Tuning a minibinder against a bacterial zinc-finger protein

The starting design is a 79-residue minibinder with three helices and a short strand. It lays that strand and its last helix against the target, a bacterial transcription factor zinc-finger domain-containing protein. Every structure and outcome here is a computed best guess, not a measurement.

Target: MNCPKCHGALHEMEIEGVKVDFCSPCKGIWFDKDEMAFMAELPADLPEADVQQSAVATDFDCPCCKNVKLQSMKFVKAEDLLIDRCPACQGIWLDQGELPKVEKIAAHIGDAKSKILFVSKQLGKRGYQILGVQA

Starting design: SEEEIYERVVEEIKRRAKKRLRKRRVLSFEEFERIAREVMEEFREELSERARLRVIFLILEIYYEALKEVLEDLEREAQ

Folding the sequences together gives this model.
Amino acid sequence: MNCPKCHGALHEMEIEGVKVDFCSPCKGIWFDKDEMAFMAELPADLPEADVQQSAVATDFDCPCCKNVKLQSMKFVKAEDLLIDRCPACQGIWLDQGELPKVEKIAAHIGDAKSKILFVSKQLGKRGYQILGVQA
Amino acid sequence: SEEEIYERVVEEIKRRAKKRLRKRRVLSFEEFERIAREVMEEFREELSERARLRVIFLILEIYYEALKEVLEDLEREAQ
């Protein structure tokens, strides 16, 4: 597997119990589908599915898929964090320094969603229905 | 100050959402987002871009706070 940015070989390494592929020269990280979500404790790699509508084609090759280009998109609408995602295998490339930003955003989202689900259940018991937020 | 305007925007968002939930006994996250956009538009001349993005980034936390406040009010009223 080759780095989409610098074309050198990727090396397997383990981060927080997840085996990912690392580029030593540019310090980028390749995640297979759902690996970033698992590491960040999210239910899915893209917590806001509609960010895919803003996806822009890149010239960067998927490390795993033959003749497939990565797409650049926001991780979440509110942040200027761009990630690169393969439309075929759904793997994700993060540049150097982007993983800590993903993890910070994910921790905030996960905590808030869990609290919303709990309070929504309590409101439901009192006849107040809350819609549109799923675990 | 920027912080004071941010807090006024957040409190107005929560106030409208709580009123809607109490009256209708139903609230969706889509409706909450619409309320937030409406309030931010009303404050557009005072609300900095940084503060606007902060509301968007914390929208789920603000939603939780609004819902929790309604629950606490209902619990207090039941005593």
């Amino acid at each position: 597997m080759n780095c989409p940015k610098c074309h050198g070989a990727l090396h397997e390494m383990e981060i927080e119990g997840v085996k990912v592929d690392f580029c030593s020269p540019c310090k980028g990280i390749w995640f297979d589908k759902d690996e970033m979500a698992f590491m960040a404790e999210l239910p899915a790699d893209l917590p806001e599915a509609d960010v895919q509508q803003s996806a822009v084609a890149t010239d960067f090759d998927c490390p795993c898929c033959k003749n497939v280009k990565l797409q650049s998109m926001k991780f979440v609408k509110a942040e200027d964090l761009l990630i690169d995602r393969c439309p075929a295998c759904q793997g994700i490339w993060l540049d150097q320094g982007e993983l800590p930003k993903v993890e910070k955003i994910a921790a905030h989202i996960g905590d808030a969603k869990s609290k919303i689900l709990f309070v929504s259940k309590q409101l439901g018991k009192r006849g107040y229905q809350i819609l549109g937020v799923q675990a | 100050s920027e912080e004071e305007i941010y807090e006024r925007v957040v409190e107005e968002i929560k106030r409208r959402a709580k009123k809607r939930l109490r009256k209708r006994r139903v609230l969706s996250f889509e409706e909450f987002e619409r309320i937030a956009r409406e309030v931010m538009e009303e404050f557009r001349e005072e609300l900095s871009e940084r503060a606007r993005l902060r509301v968007i980034f914390l929208i789920l936390e603000i939603y939780y706070e609004a819902l929790k406040e309604v629950l606490e009010d209902l619990e207090r009223e039941a005593q």

Binder residues R25, L27 and F29 make backbone hydrogen bonds to the target strand at Q129 and L131. Along the binder's third helix, L60, Y63, Y64, L67 and L71 cover a hydrophobic stripe formed by target I116, V119 and L123, while binder F57 sits against target H108. All mutations below are in the binder, each made on the best design so far, called the parent.

Do L60→F and L67→V together compromise predicted binding?

Result: Yes, and the parent stays. In the third helix, F60 keeps leucine's contacts with target K113 and I116, but the shorter V67 no longer reaches target L123. Binder F29 also loses target V133. Thinner hydrophobic packing may be the cost, though neither mutation is tested alone.

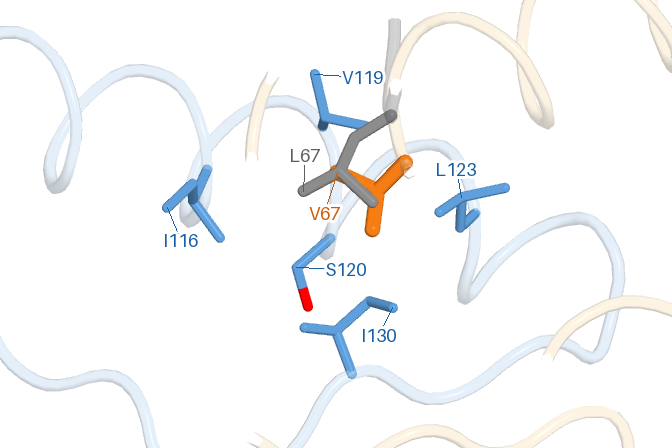
L67→V near target V119, L123 and I130, with the old side chain in gray, the new one in orange and target residues in blue. Dashes in these pictures mark polar contacts in a single prediction; some don't hold up in repeat predictions, and the text doesn't count them.

What is the net effect of F29→L with L53→N?

Result: A gain in predicted binding, making this mutant the parent. L29, at the start of the second helix, preserves the backbone bond to target L131 and the packing on G132 and V133. In the third helix, L53 only grazes target A78, whereas N53 rests against both K77 and A78. A polar residue may suit that loop better, but either mutation could be responsible.

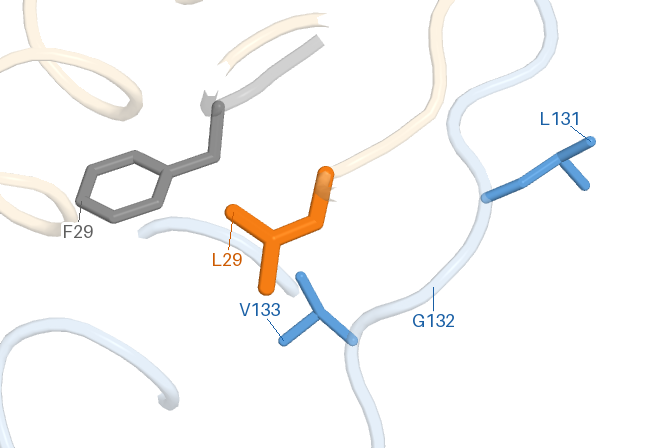
F29→L beside target L131, G132 and V133.

Is the F57→Y mutant likely to gain or lose affinity?

Result: Likely neither, so the parent is kept. Tyrosine holds on to target V76, A78 and H108 while giving up I105. The aromatic ring seems to do much the same job with a hydroxyl attached.

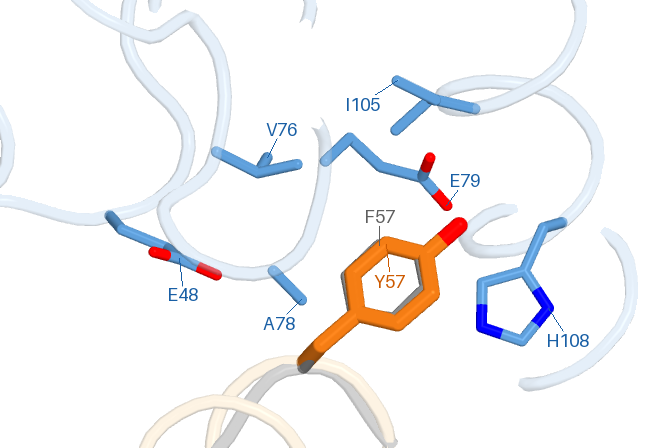
F57→Y among target V76, A78, I105 and H108.

Does modelled binding suffer with V26→S and E61→L?

Result: It does, and both are dropped. On the binder strand, serine retains valine's contact with target Q129 but loses L131. In the third helix, leucine only brushes target H108 and A112, where glutamate sits snugly. Either change could matter.

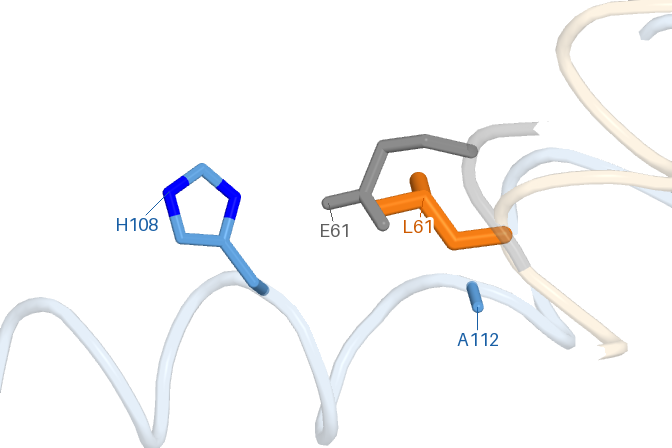
E61→L in the double mutant, near target H108 and A112.

What does E61→L do to binding on its own?

Result: A net predicted loss, so E61 stays. Leucine leaves target H108 and scarcely meets A112, and binder N53 loses target K77. This mutation is enough to hurt without V26→S, perhaps because a greasy side chain fits poorly near the target's charged D111 and K115.

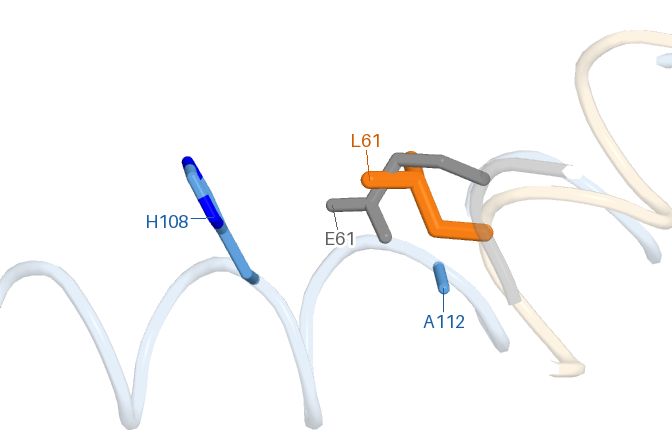
E61→L alone, near target H108 and A112.

Should we expect affinity to rise or fall with N53→D?

Result: It is expected to rise, and D53 joins the parent. Aspartate contacts the same target residues as asparagine, K77 and A78. Since the two are similar in shape, the likely benefit is a negative charge near the lysine, although no salt bridge appears.

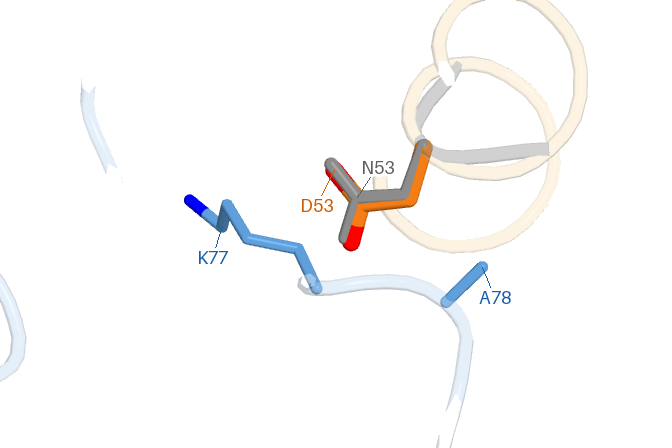
N53→D beside target K77 and A78.

Does R25→K weaken predicted binding?

Result: No, it holds about level, and the parent is unchanged. In the loop before the binder strand, either residue leans on target Y128 and bonds to the backbone of Q129. That bond uses main-chain atoms, which the swap preserves.

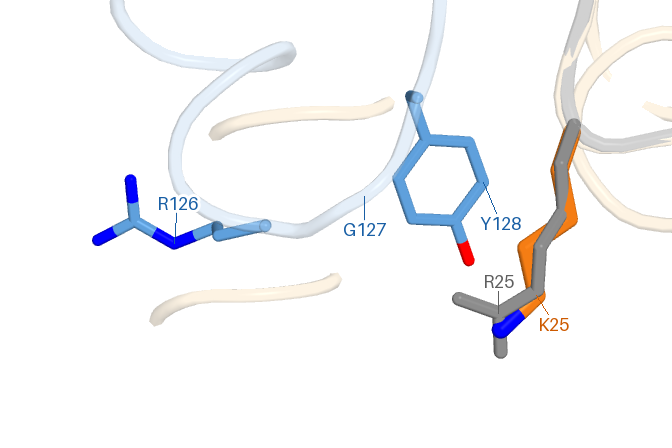
R25→K near target R126, G127 and Y128.

Where does binding end up with F57→L and L60→F?

Result: Far lower in the prediction, so neither is kept. L57 still meets target V76 and A78 but trades I105 and H108 for I109. F60 keeps target I116 and loses K113. Elsewhere, binder Y63 loses target I130, while binder R50 gains a salt bridge to target D80. Removing the ring at 57 and crowding position 60 are both plausible causes.

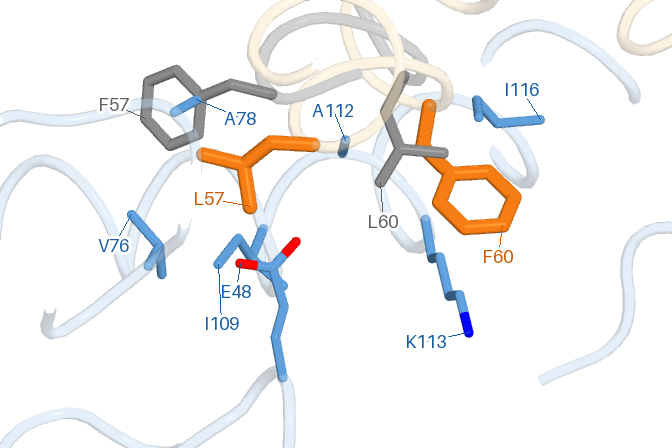
F57→L and L60→F with target V76, A78, I109, K113 and I116.

Is a mutant carrying V26→L and E75→W likely to gain or lose affinity?

Result: It is predicted to lose a great deal, and the parent stands. L26 keeps valine's partners, target Q129 and L131. Near the binder's end, E75 only skims target R126, whereas W75 reaches target V18 and F38, outside the usual site. Binder D53 and Y63 lose target A78 and I130 respectively. This suggests a shifted pose, with new contacts made at the expense of established ones.

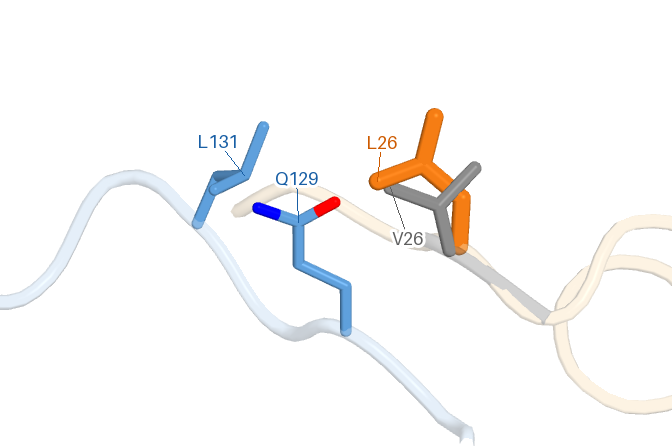
V26→L beside target Q129 and L131, with the old binder laid onto the new pose.

Does K18→R compromise computed binding?

Result: No, it is essentially intact, and the parent keeps K18. Neither side chain makes lasting contact with the target from this spot in the first helix, which probably explains the indifference.

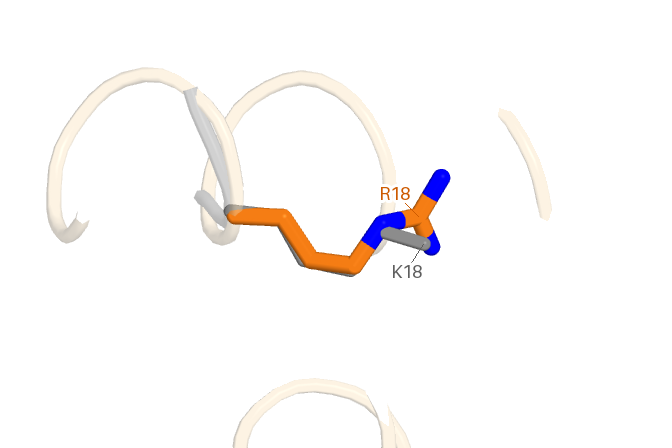
K18→R, with no target residue close enough to draw.

What is the overall effect of I56→E?

Result: A loss in predicted binding, so I56 remains. This third-helix position exchanges packing against target E48 for a salt bridge with K77, and binder D53 loses target A78. The new charge may sit uneasily near target E48 or disturb the neighbouring fit. An added salt bridge does not guarantee an improvement.

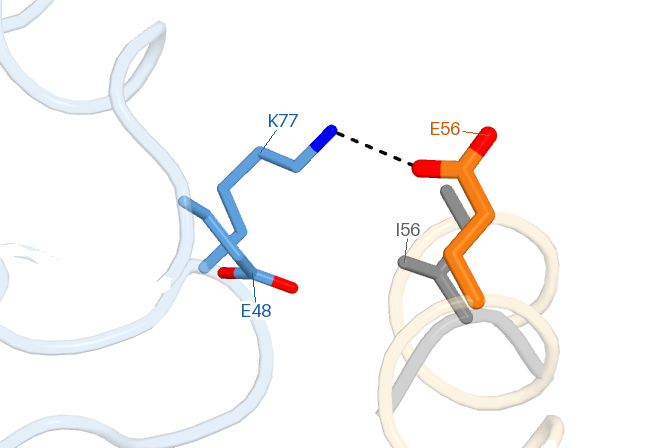
I56→E with target E48 and K77.

Which way is affinity likely to move with F57→Y and L58→N?

Result: Upward in the prediction, and this mutant becomes the parent. Y57 swaps target I105 for E79 while keeping V76, A78 and H108. N58 donates or accepts a hydrogen bond at target H108, which leucine hardly reaches. F57→Y alone is neutral on an earlier parent, so the new bond is an appealing explanation, but the mutations may act together.

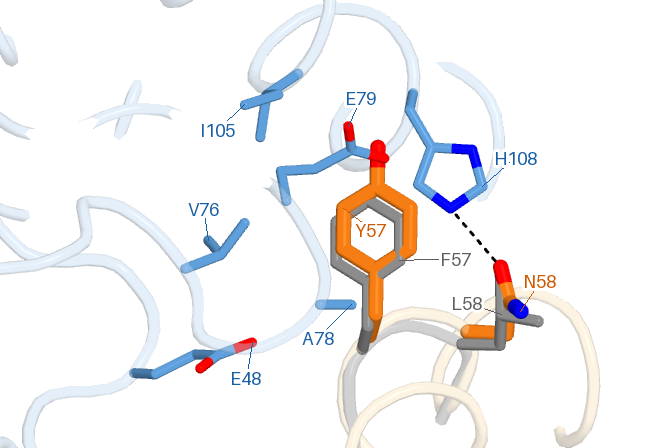
F57→Y and L58→N with target V76, A78, E79 and H108.

Does modelled binding suffer with D53→R?

Result: Yes, severely, and D53 is retained. Arginine abandons target K77 and A78, forming a salt bridge with D80 but approaching the positive K74. Binder I56 and Y57 lose target E48 and V76 respectively. Along with the earlier gain from aspartate, this suggests that the loop prefers a short, acidic partner here.

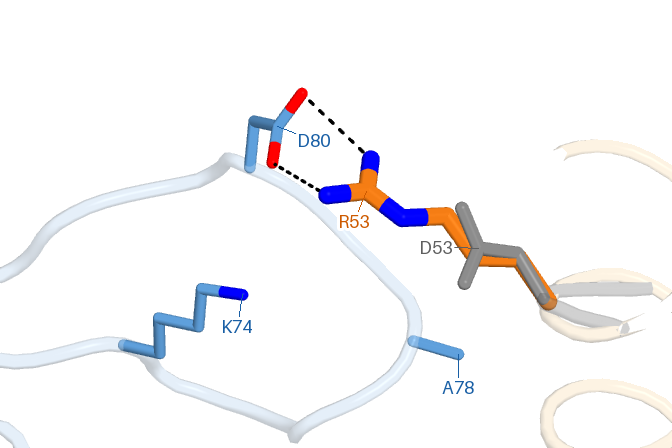
D53→R near target K74, A78 and D80, with the old binder laid onto the new pose.

What is the net effect of E61→Y with L71→D?

Result: A large predicted loss, and the parent stays. Y61 gives up the parent's salt bridge to target K115 for packing on H108, D111, A112 and K115, plus a hydrogen bond to D111. Farther along the helix, D71 loses target Q122 and forms a salt bridge with R126, but places a charge against hydrophobic V119 and L123. Shielding that charge from water may be costly, as may the bulk at 61.

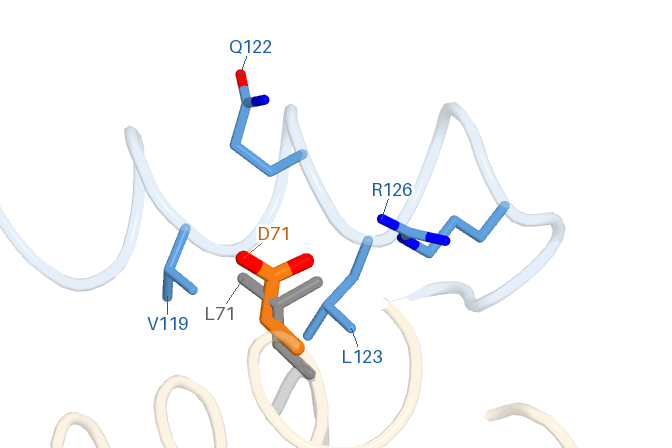
L71→D among target V119, Q122, L123 and R126.

Are E61→S and L71→G likely to raise or lower affinity?

Result: Likely neither; predicted affinity holds, and the parent is kept. S61 loses the bridge to target K115. G71 sheds leucine's packing on target V119, Q122 and R126, and only just meets L123. The contacts do not explain this tolerance. It hints that earlier losses involving these positions owe more to what is introduced than to what is removed.

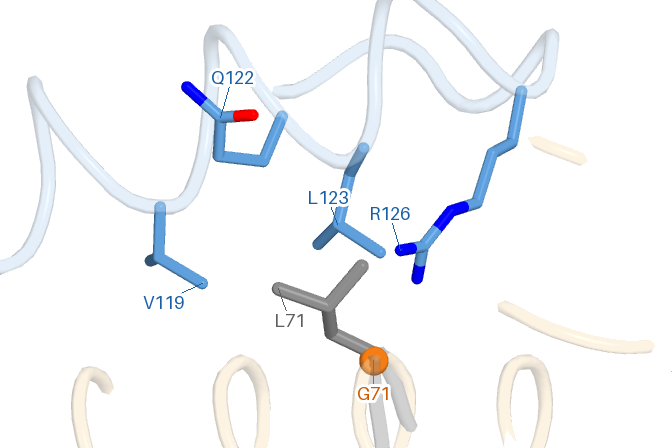
L71→G near target V119, Q122, L123 and R126.

Do R22→K and V70→L compromise predicted binding?

Result: No, it is about the same, and neither is adopted. In the first helix, K22 grazes target Y128 just as arginine does. In the third, L70 turns a glancing contact with target L123 into packing on L123 and Y128, with no clear benefit.

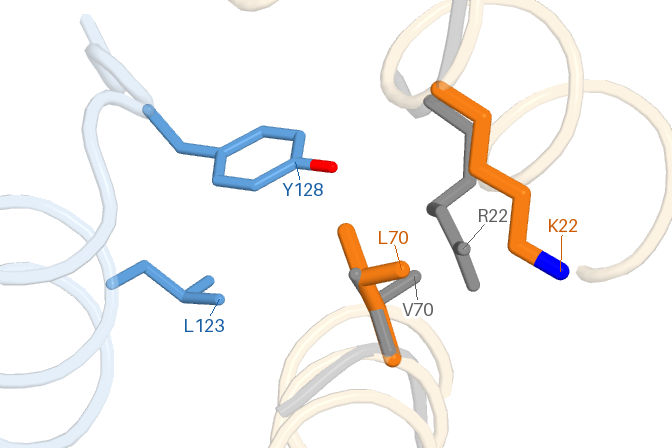
V70→L and R22→K beside target L123 and Y128.

The best design overall carries F29→L, N53→D, F57→Y and L58→N. It is predicted to bind far better than the starting design, and its interface is modelled with confidence.

Final design: SEEEIYERVVEEIKRRAKKRLRKRRVLSLEEFERIAREVMEEFREELSERARDRVIYNILEIYYEALKEVLEDLEREAQ

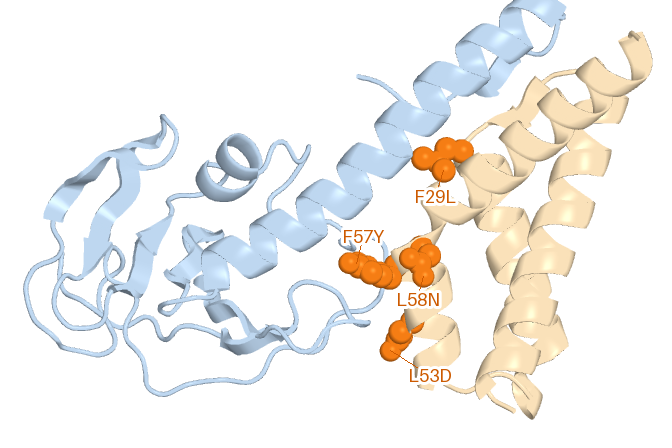
The final complex, with the target in pale blue, the binder in pale orange and side chains that differ from the start as orange spheres.

So what does this target want? The predictions favor a binder that pairs its backbone at 25, 27 and 29 with target Q129 and L131, and covers target I116, V119, L123 and I130 with leucines at 60 and 67 and tyrosines at 63 and 64. Near the target's K77 loop and H108, they favor a short acid at 53, a hydrophobic residue at 56, an aromatic ring at 57 and a hydrogen-bonding side chain at 58. Binder E61 and L71 make good contacts but can be trimmed together with little predicted change.

The predictions argue against arginine at 53, glutamate at 56 and leucine at 61. Phenylalanine at 60, leucine at 57, valine at 67, tyrosine at 61, aspartate at 71, tryptophan at 75 and replacements for V26 also look risky, though each is seen only alongside another mutation.